# A helical minibinder against a DUF4189 domain protein

The starting design is a 75-residue minibinder with three helices. It lays the first and third across the strands and flanking helices of its target, a DUF4189 domain-containing protein from Alphaproteobacteria. Every structure and every effect on binding described here is predicted by computation, not measured.

Target sequence: MTLLVLLASLYVAPNAWAVGAIAIDDQMGDDEPAYGVAVGEDNKRSAKKAALRYCRQNGGSNCRFIVWFETCGAVAVSKDYYGYGYGRTKAKATADALNMCDSNECNIVSAECE

Starting binder sequence: QSDYDIFFYISELAQNVSMNMDDDDSGLSAAALAAAAAAVYQEAARIRDQTRSPKLRSWLDDEMERLRADFERNQ

Modelled complex:
Amino acid sequence: MTLLVLLASLYVAPNAWAVGAIAIDDQMGDDEPAYGVAVGEDNKRSAKKAALRYCRQNGGSNCRFIVWFETCGAVAVSKDYYGYGYGRTKAKATADALNMCDSNECNIVSAECE
Amino acid sequence: QSDYDIFFYISELAQNVSMNMDDDDSGLSAAALAAAAAAVYQEAARIRDQTRSPKLRSWLDDEMERLRADFERNQ
Repeated sequence: MTLLVLLASLYVAPNAWAVGAIAIDDQMGDDEPAYGVAVGEDNKRSAKKAALRYCRQNGGSNCRFIVWFETCGAVAVSKDYYGYGYGRTKAKATADALNMCDSNECNIVSAECE
Repeated sequence: QSDYDIFFYISELAQNVSMNMDDDDSGLSAAALAAAAAAVYQEAARIRDQTRSPKLRSWLDDEMERLRADFERNQ
């Protein structure tokens, strides 16, 4: 085994850890909820800040952070409740968000994956 | 307590601890952060063991595992 092979194995960087987040404003009256989605961020704090910024840029006046995720995340709302989910698949994130929201009137606001 | 109240309660605690793990700008010591993470984990475990709701139990299992993994990543 050559020294170059050993040095190359030492310099192989791990896959970058990427974080996503979802923020919403569900106080839009008769309008659909505003939301912001961040993906590909370096850490949870950066993802939260970016999601809040995007929510405000999309017209939200009362944006709040809902969930961070490594793979897939989702948010559901109804008139009185909200829920979030996360997981390896959009289907799991979506199902968990609806289960937490726990109403026949719950609808997915955003479901996103990295 | 309703499942919704528990979801909201635990999610607030767990996500606050997780946000503090990314950066030490908060002024929390490593020991204080570890104690907070352990406290949230233990409270989630207590509720998980008492609930009869399969949905809540599954959710708590996921949150507990995420908190544990996030804490180990930031050691």

Along binder helix 1, Y4, F7 and F8 cover a patch formed by target Y81, Y82 and M100, while Q15, S18 and M19 gather around target W68. In the following loop, binder D22 and D23 pair with target K44 and R45. Helix 3 sets E63 against target Y84 and Y86, R66 against target W68 and Y86, and D70 against target K44 and W68.

Each trial mutates the parent, meaning the best design so far. Mutations always refer to the binder.

## The aromatic strands around target W68

Trial 1 combines Y4M, Q15L and R73H, and scores below the parent. Binder Y4 lies against target Y81 and Y82 and hydrogen-bonds to the Y82 backbone, whereas methionine touches target M100 instead. Leucine at 15 stays against target F65 but cannot reproduce glutamine's hydrogen bond to the I66 backbone. In helix 3, histidine gives up the contact of R73 with target W17 and its salt bridge to target E70. Any of these losses could contribute.

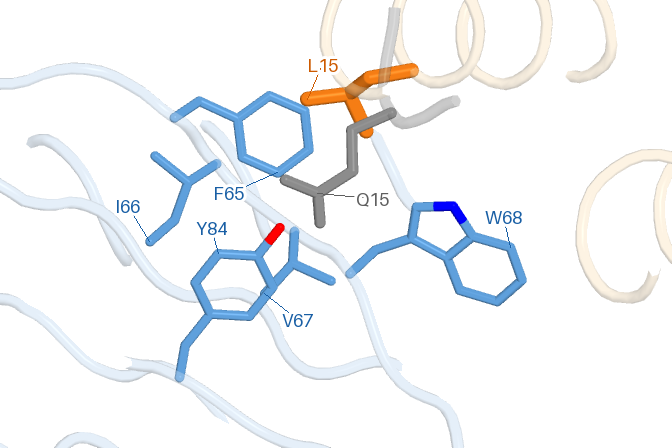
Q15L beside target F65, I66 and W68, with the old side chain in gray, the new one in orange and target residues in blue. Dashes in these pictures mark polar contacts in a single prediction; only those that persist from model to model count as bonds in the text.

Trial 2 makes S18Y, D23Q and R66S, which are predicted to weaken binding greatly. The variant has no reliable placement, so only the parent's contacts offer clues. Tyrosine may crowd the space that binder S18 occupies beside target K44 and W68, and glutamine removes the charge paired with target R45. Serine is probably too short to replace binder R66, which lies against target W68 and Y86 while hydrogen-bonding to the W68 backbone.

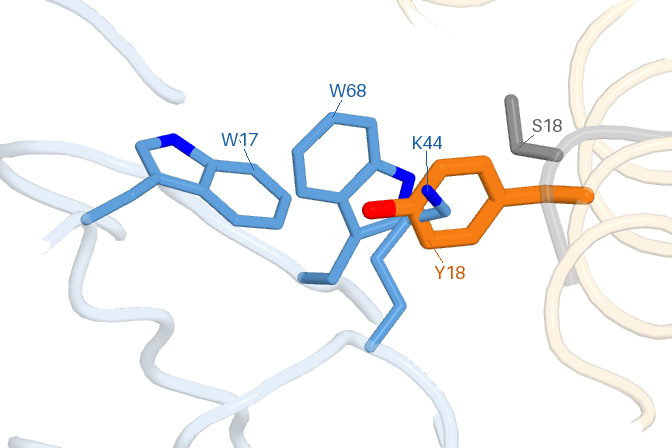
S18Y near target W17, K44 and W68, with the variant overlaid on the parent's pose.

With F7V, Q15L and R66W, trial 3 scores far below the parent. No dependable pose emerges. Valine offers target M100 less surface than phenylalanine does, and the other mutations replace side chains that hydrogen-bond to the backbone of target I66 and W68. Despite its aromatic character, this surface seems to need polar partners too.

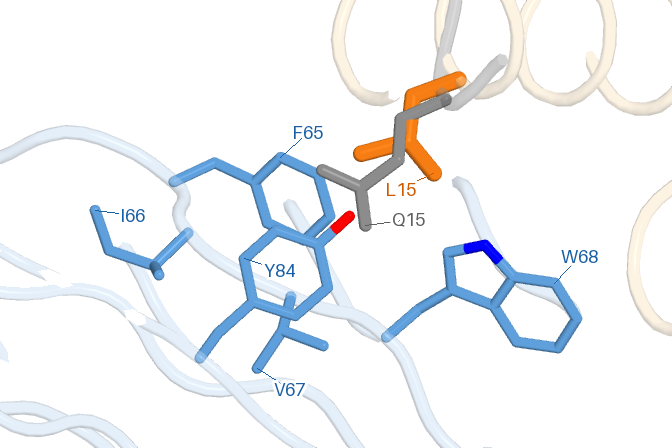
Q15L superimposed on the parent's pose, near target F65, I66 and W68.

Trial 4 introduces E63N and D70E in helix 3, and predicted binding weakens sharply. Glutamate at binder position 70 retains the salt bridge to target K44 and the contact with W68. The shorter asparagine at 63, however, only grazes target Y84 and Y86, to which E63 hydrogen-bonds. Lost reach and charge at 63 are the likelier cause, although the mutations are not tested separately.

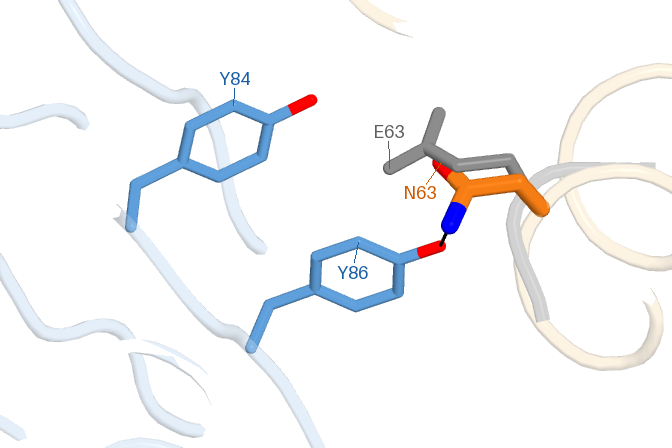
E63N beside target Y84 and Y86.

## Helix 1, from target Y82 to K48

Trial 5 pairs F7E with F8Q and scores above the parent. Glutamate at 7 still rests on target M100, presumably through its methylene groups. Glutamine at 8 keeps the contact with target Y82 and adds a hydrogen bond that phenylalanine cannot make. That bond plausibly helps, even though binder E63 loses a backbone hydrogen bond to target Y86. Both mutations are carried forward.

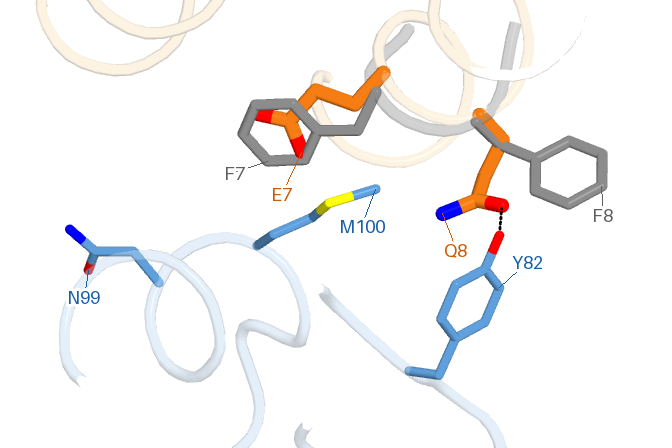
F7E and F8Q with target Y82, N99 and M100.

Trial 6 applies Q1N, E7Y and M19D, and scores about level with the new parent. Asparagine gives the previously unengaged binder N-terminus a hydrogen bond to target D102, and tyrosine at 7 stays on target M100. Aspartate at 19 trades methionine's packing against target K44, K48, F65 and W68 for a salt bridge to K48. Gains and losses may cancel, and the parent is retained.

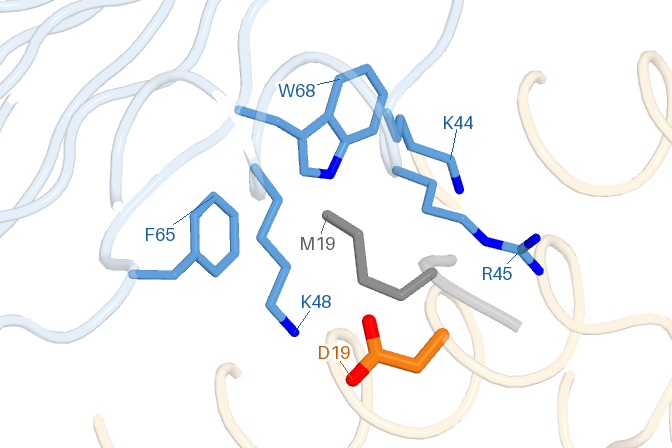
M19D among target K44, K48, F65 and W68.

## Helix 3 and target Y86

In trial 7, R66G and R73Y are predicted to weaken binding severely. The variant cannot be placed with confidence. Glycine removes the whole side chain that spans target W68 and Y86, and it may also loosen the helix. Tyrosine replaces an arginine resting on target W17, and its share of the effect is unknown.

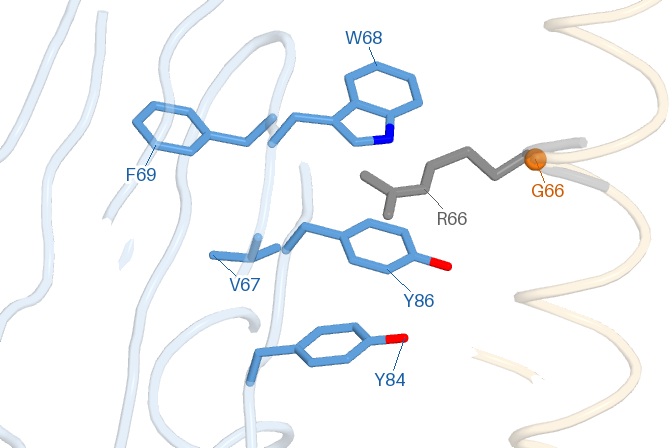
R66G overlaid on the parent's pose, with target W68, F69 and Y86.

Trial 8, carrying K55H, E63P and R66L, scores far below the parent. Its pose is uncertain. In the parent, binder K55 touches target N99, while E63 and R66 hydrogen-bond to the aromatic strands. Neither proline nor leucine has a side chain able to make those bonds, and proline within a helix tends to kink it.

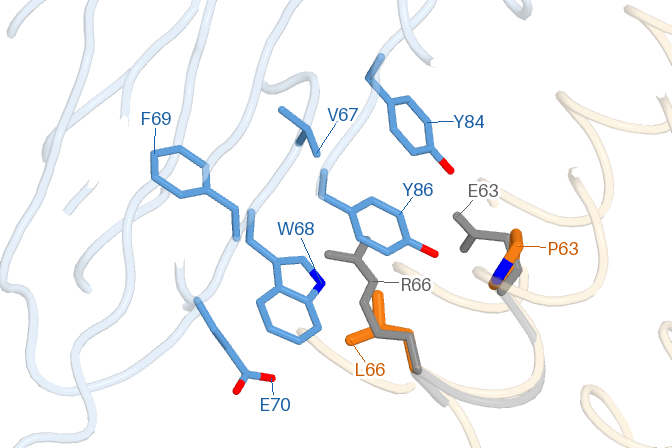
E63P and R66L placed on the parent's pose, beside target W68, Y84 and Y86.

Trial 9 makes S18M and D62E, with a large predicted weakening of binding. The binder adopts a different pose, in which residue 18 leaves target K44 and only brushes Y86. Binder D62 has a backbone hydrogen bond to target Y86 and a salt bridge to K92, though it sits close to the acidic D96. Glutamate keeps neither interaction and ends up near another negative charge, target D102. Preserving charge evidently does not guarantee the same contacts.

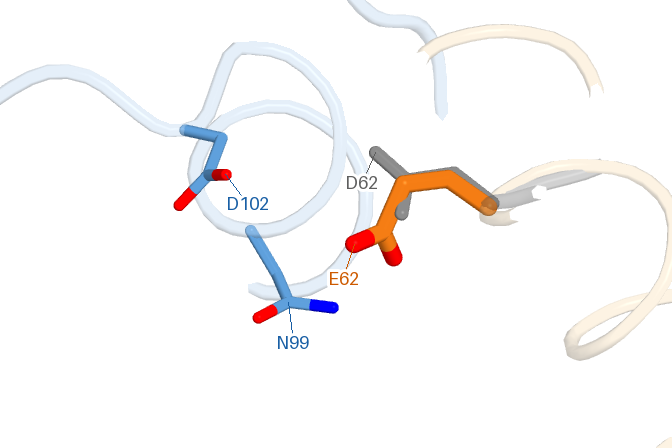
D62E near target N99 and D102, with the parent overlaid on the new pose.

## Target M100, D102 and the neighbouring strands

Trial 10 combines E7Y and D61S, leaving predicted binding essentially unchanged, and the parent stays. Tyrosine rests on target M100 as glutamate does, and binder residue 61 has no lasting target contact in either form. Phenylalanine, glutamate and tyrosine all make the M100 contact, which suggests that position 7 needs some bulk more than a particular chemistry.

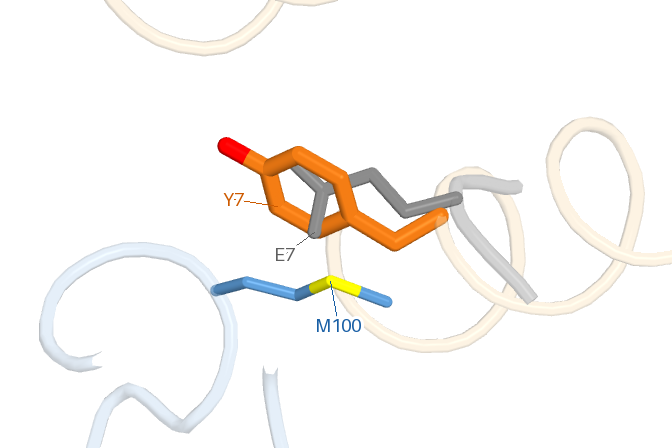
E7Y beside target M100.

The mutations of trial 11, D62E and D70A, score far below the parent. The pose changes, and glutamate at 62 again lies near target D102, without the bonds to Y86 and K92. Alanine at 70 loses both the salt bridge to target K44 and the packing on W68. Seeing D62E in another displaced variant casts suspicion on the longer side chain, though it never appears alone.

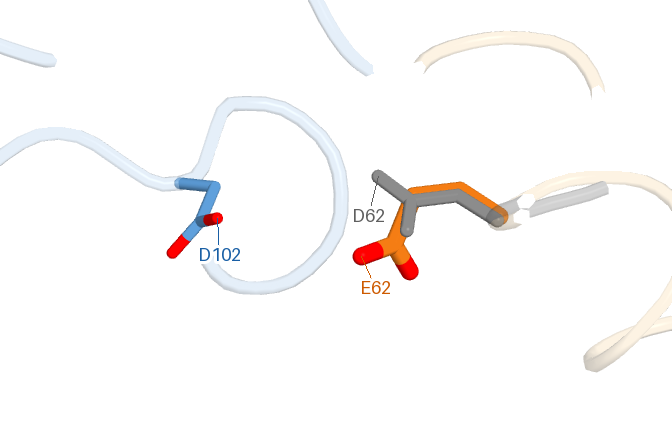
D62E and target D102, with the parent superimposed on the new pose.

Trial 12 brings together E63P, R66K and D70Q, and is predicted to weaken binding greatly. No convincing pose is found. Lysine keeps the charge at 66 but lacks the flat guanidinium group that suits aromatic neighbours. Proline at 63, or the loss of the charge facing target K44, could equally explain the result.

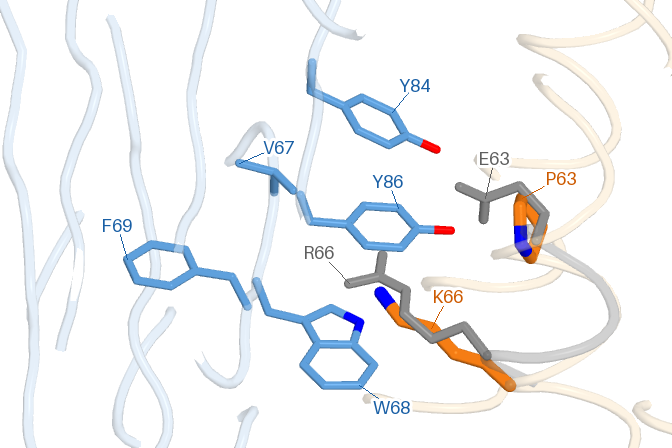
E63P and R66K overlaid on the parent's pose, near target W68, Y84 and Y86.

Trial 13 introduces Q1N, D24P and A38L, which are predicted to strengthen binding. None of the replaced residues has a steady target contact. Asparagine at 1 now hydrogen-bonds to target D102, proline at 24 lightly touches target N43, and leucine at 38 in helix 2 stays out of the interface. Binder Q15 also gains a hydrogen bond to the target W68 backbone.

Proline may stiffen the loop and leucine may support the fold, but the contacts cannot show this. Q1N makes the same bond in trial 6 without a net gain, so the credit belongs to the set. All three mutations pass into the new parent.

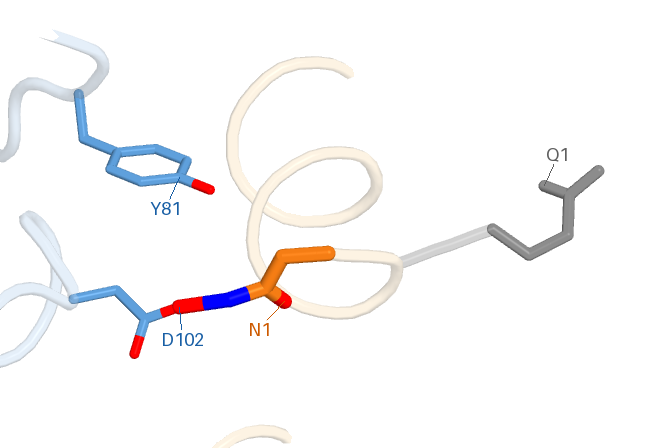
Q1N near target Y81 and D102, with the previous binder overlaid on the new pose.

## Helix 3 across target W68, Y84 and Y86

Trial 14 pairs S18I with R66V and scores far below this parent. The variant has no trustworthy pose. Both original residues touch target W68, and both replacements are β-branched, a shape that helices accommodate relatively poorly. Valine also lacks arginine's reach and its means of bonding to the target backbone.

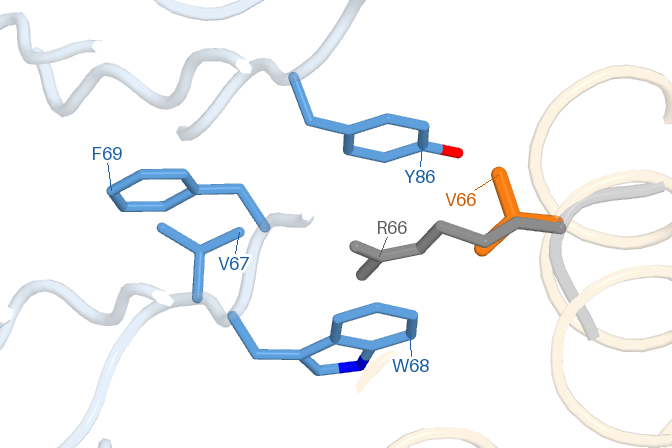
R66V superimposed on the parent's pose, beside target W68 and Y86.

With R66Q and R73N in trial 15, predicted binding weakens steeply. Placement is again uncertain. The amides can donate hydrogen bonds, but they are shorter than the arginines that reach target W68 and Y86 from position 66, and target W17 and E70 from position 73. They are also uncharged, so polarity alone appears insufficient for this pair of sites.

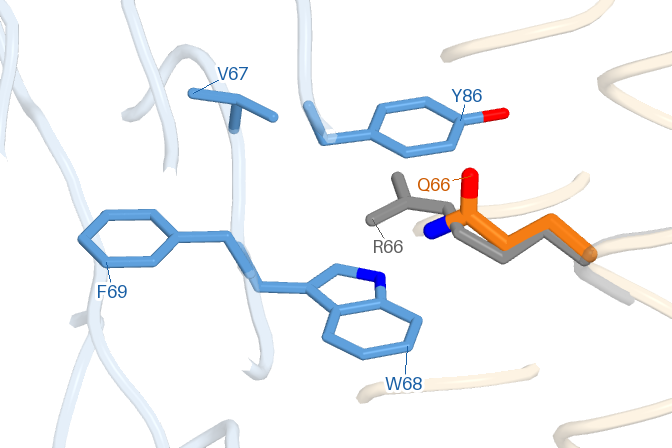
R66Q placed on the parent's pose, with target W68, F69 and Y86.

Trial 16 makes W59L, E63V and R66A, and scores far below the parent. Binder W59 rests on target M100, but in the variant's altered pose leucine only skims M100 and Y82. Valine at 63 scarcely reaches target Y84, and alanine at 66 has no steady partner. Smaller nonpolar side chains seem to deprive helix 3 of packing and hydrogen bonds together.

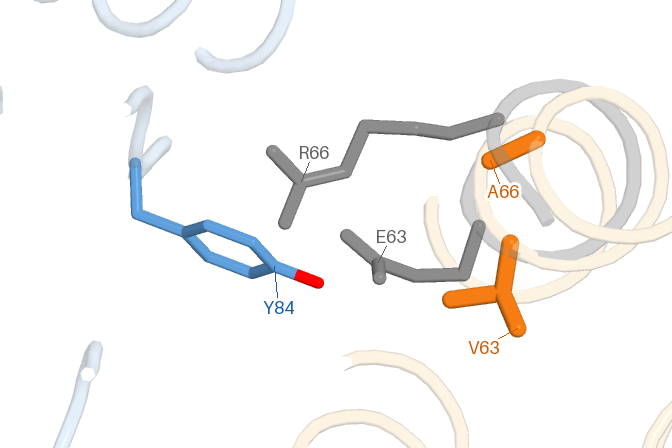
E63V and R66A with target Y84, the parent being overlaid on the new pose.

In trial 17, D23N and R66A are predicted to weaken binding by a wide margin. The binder finds no well-defined position. Asparagine cannot sustain the loop's salt bridge to target R45, and alanine cannot span target W68 and Y86. Because alanine favors helices, lost interactions are a likelier explanation than a damaged helix 3.

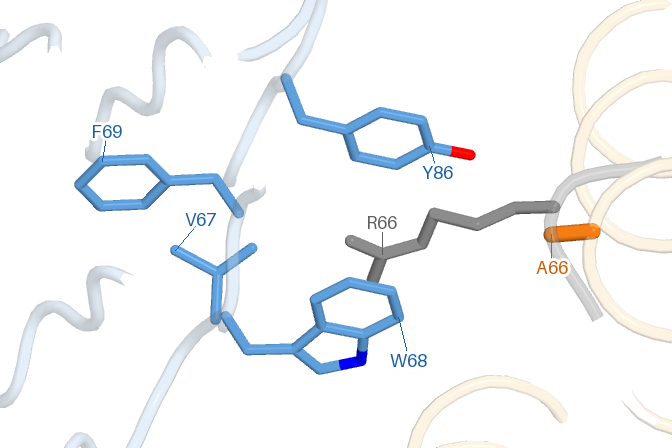
R66A overlaid on the parent's pose, near target V67, W68 and Y86.

Trial 18 combines D62G and E63P, and scores below the parent. The binder shifts, losing the backbone hydrogen bond from residue 62 to target Y86 and the bonds from E63 to target Y84 and Y86. Glycine makes only glancing contact with target M100, while proline settles against Y82 and M100. Adjacent helix-breaking residues may distort this segment, and the new packing apparently does not compensate.

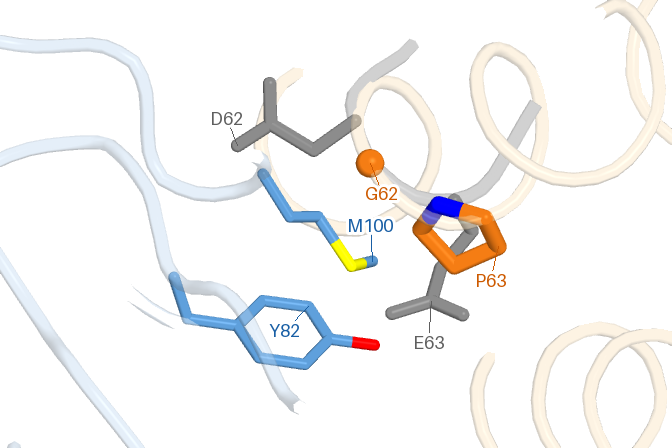
D62G and E63P near target Y82 and M100, with the parent superimposed on the new pose.

## The interface as a whole

The best design is the product of trial 13, carrying Q1N, F7E, F8Q, D24P and A38L. It scores far above the starting design, and its interface is predicted with confidence.

Final binder sequence: NSDYDIEQYISELAQNVSMNMDDPDSGLSAAALAAAALAVYQEAARIRDQTRSPKLRSWLDDEMERLRADFERNQ

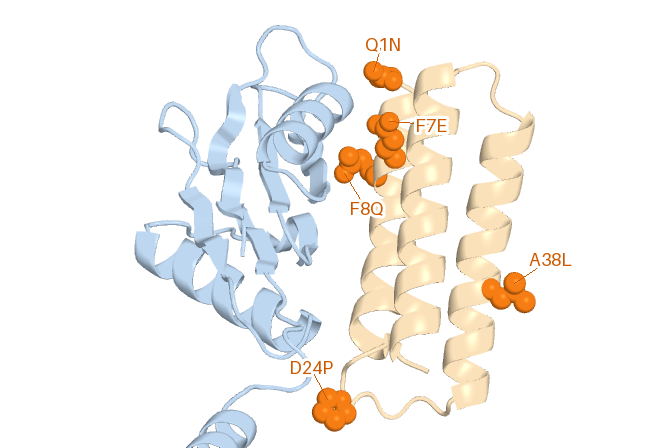
The final complex, with the target in pale blue, the binder in pale orange and side chains that differ from the start as orange spheres.

The predictions favor long polar side chains that both pack against the target's aromatic strands and hydrogen-bond to them. The clearest cases are binder arginine 66, against target W68 and Y86, and glutamate 63, against target Y84 and Y86. Every variant replacing either scores below its parent, although always alongside other mutations. Binder glutamine 15 plays a similar role at the backbone of target I66 and W68.

Around this centre, the favored binder keeps a small serine at 18, aspartate at 62, acidic residues at 22, 23 and 70 facing target K44 and R45, and arginine at 73 facing target E70. Binder Y4, M19 and W59 provide packing. The predicted gains come with changes at the margins, including amides at 1 and 8 that bond to target D102 and Y82, while position 7 accepts varied chemistry.

The predictions argue against shortening the central side chains or making them nonpolar, enlarging residue 18 or 62, neutralizing the charges at 23 and 70, and placing proline or glycine in helix 3.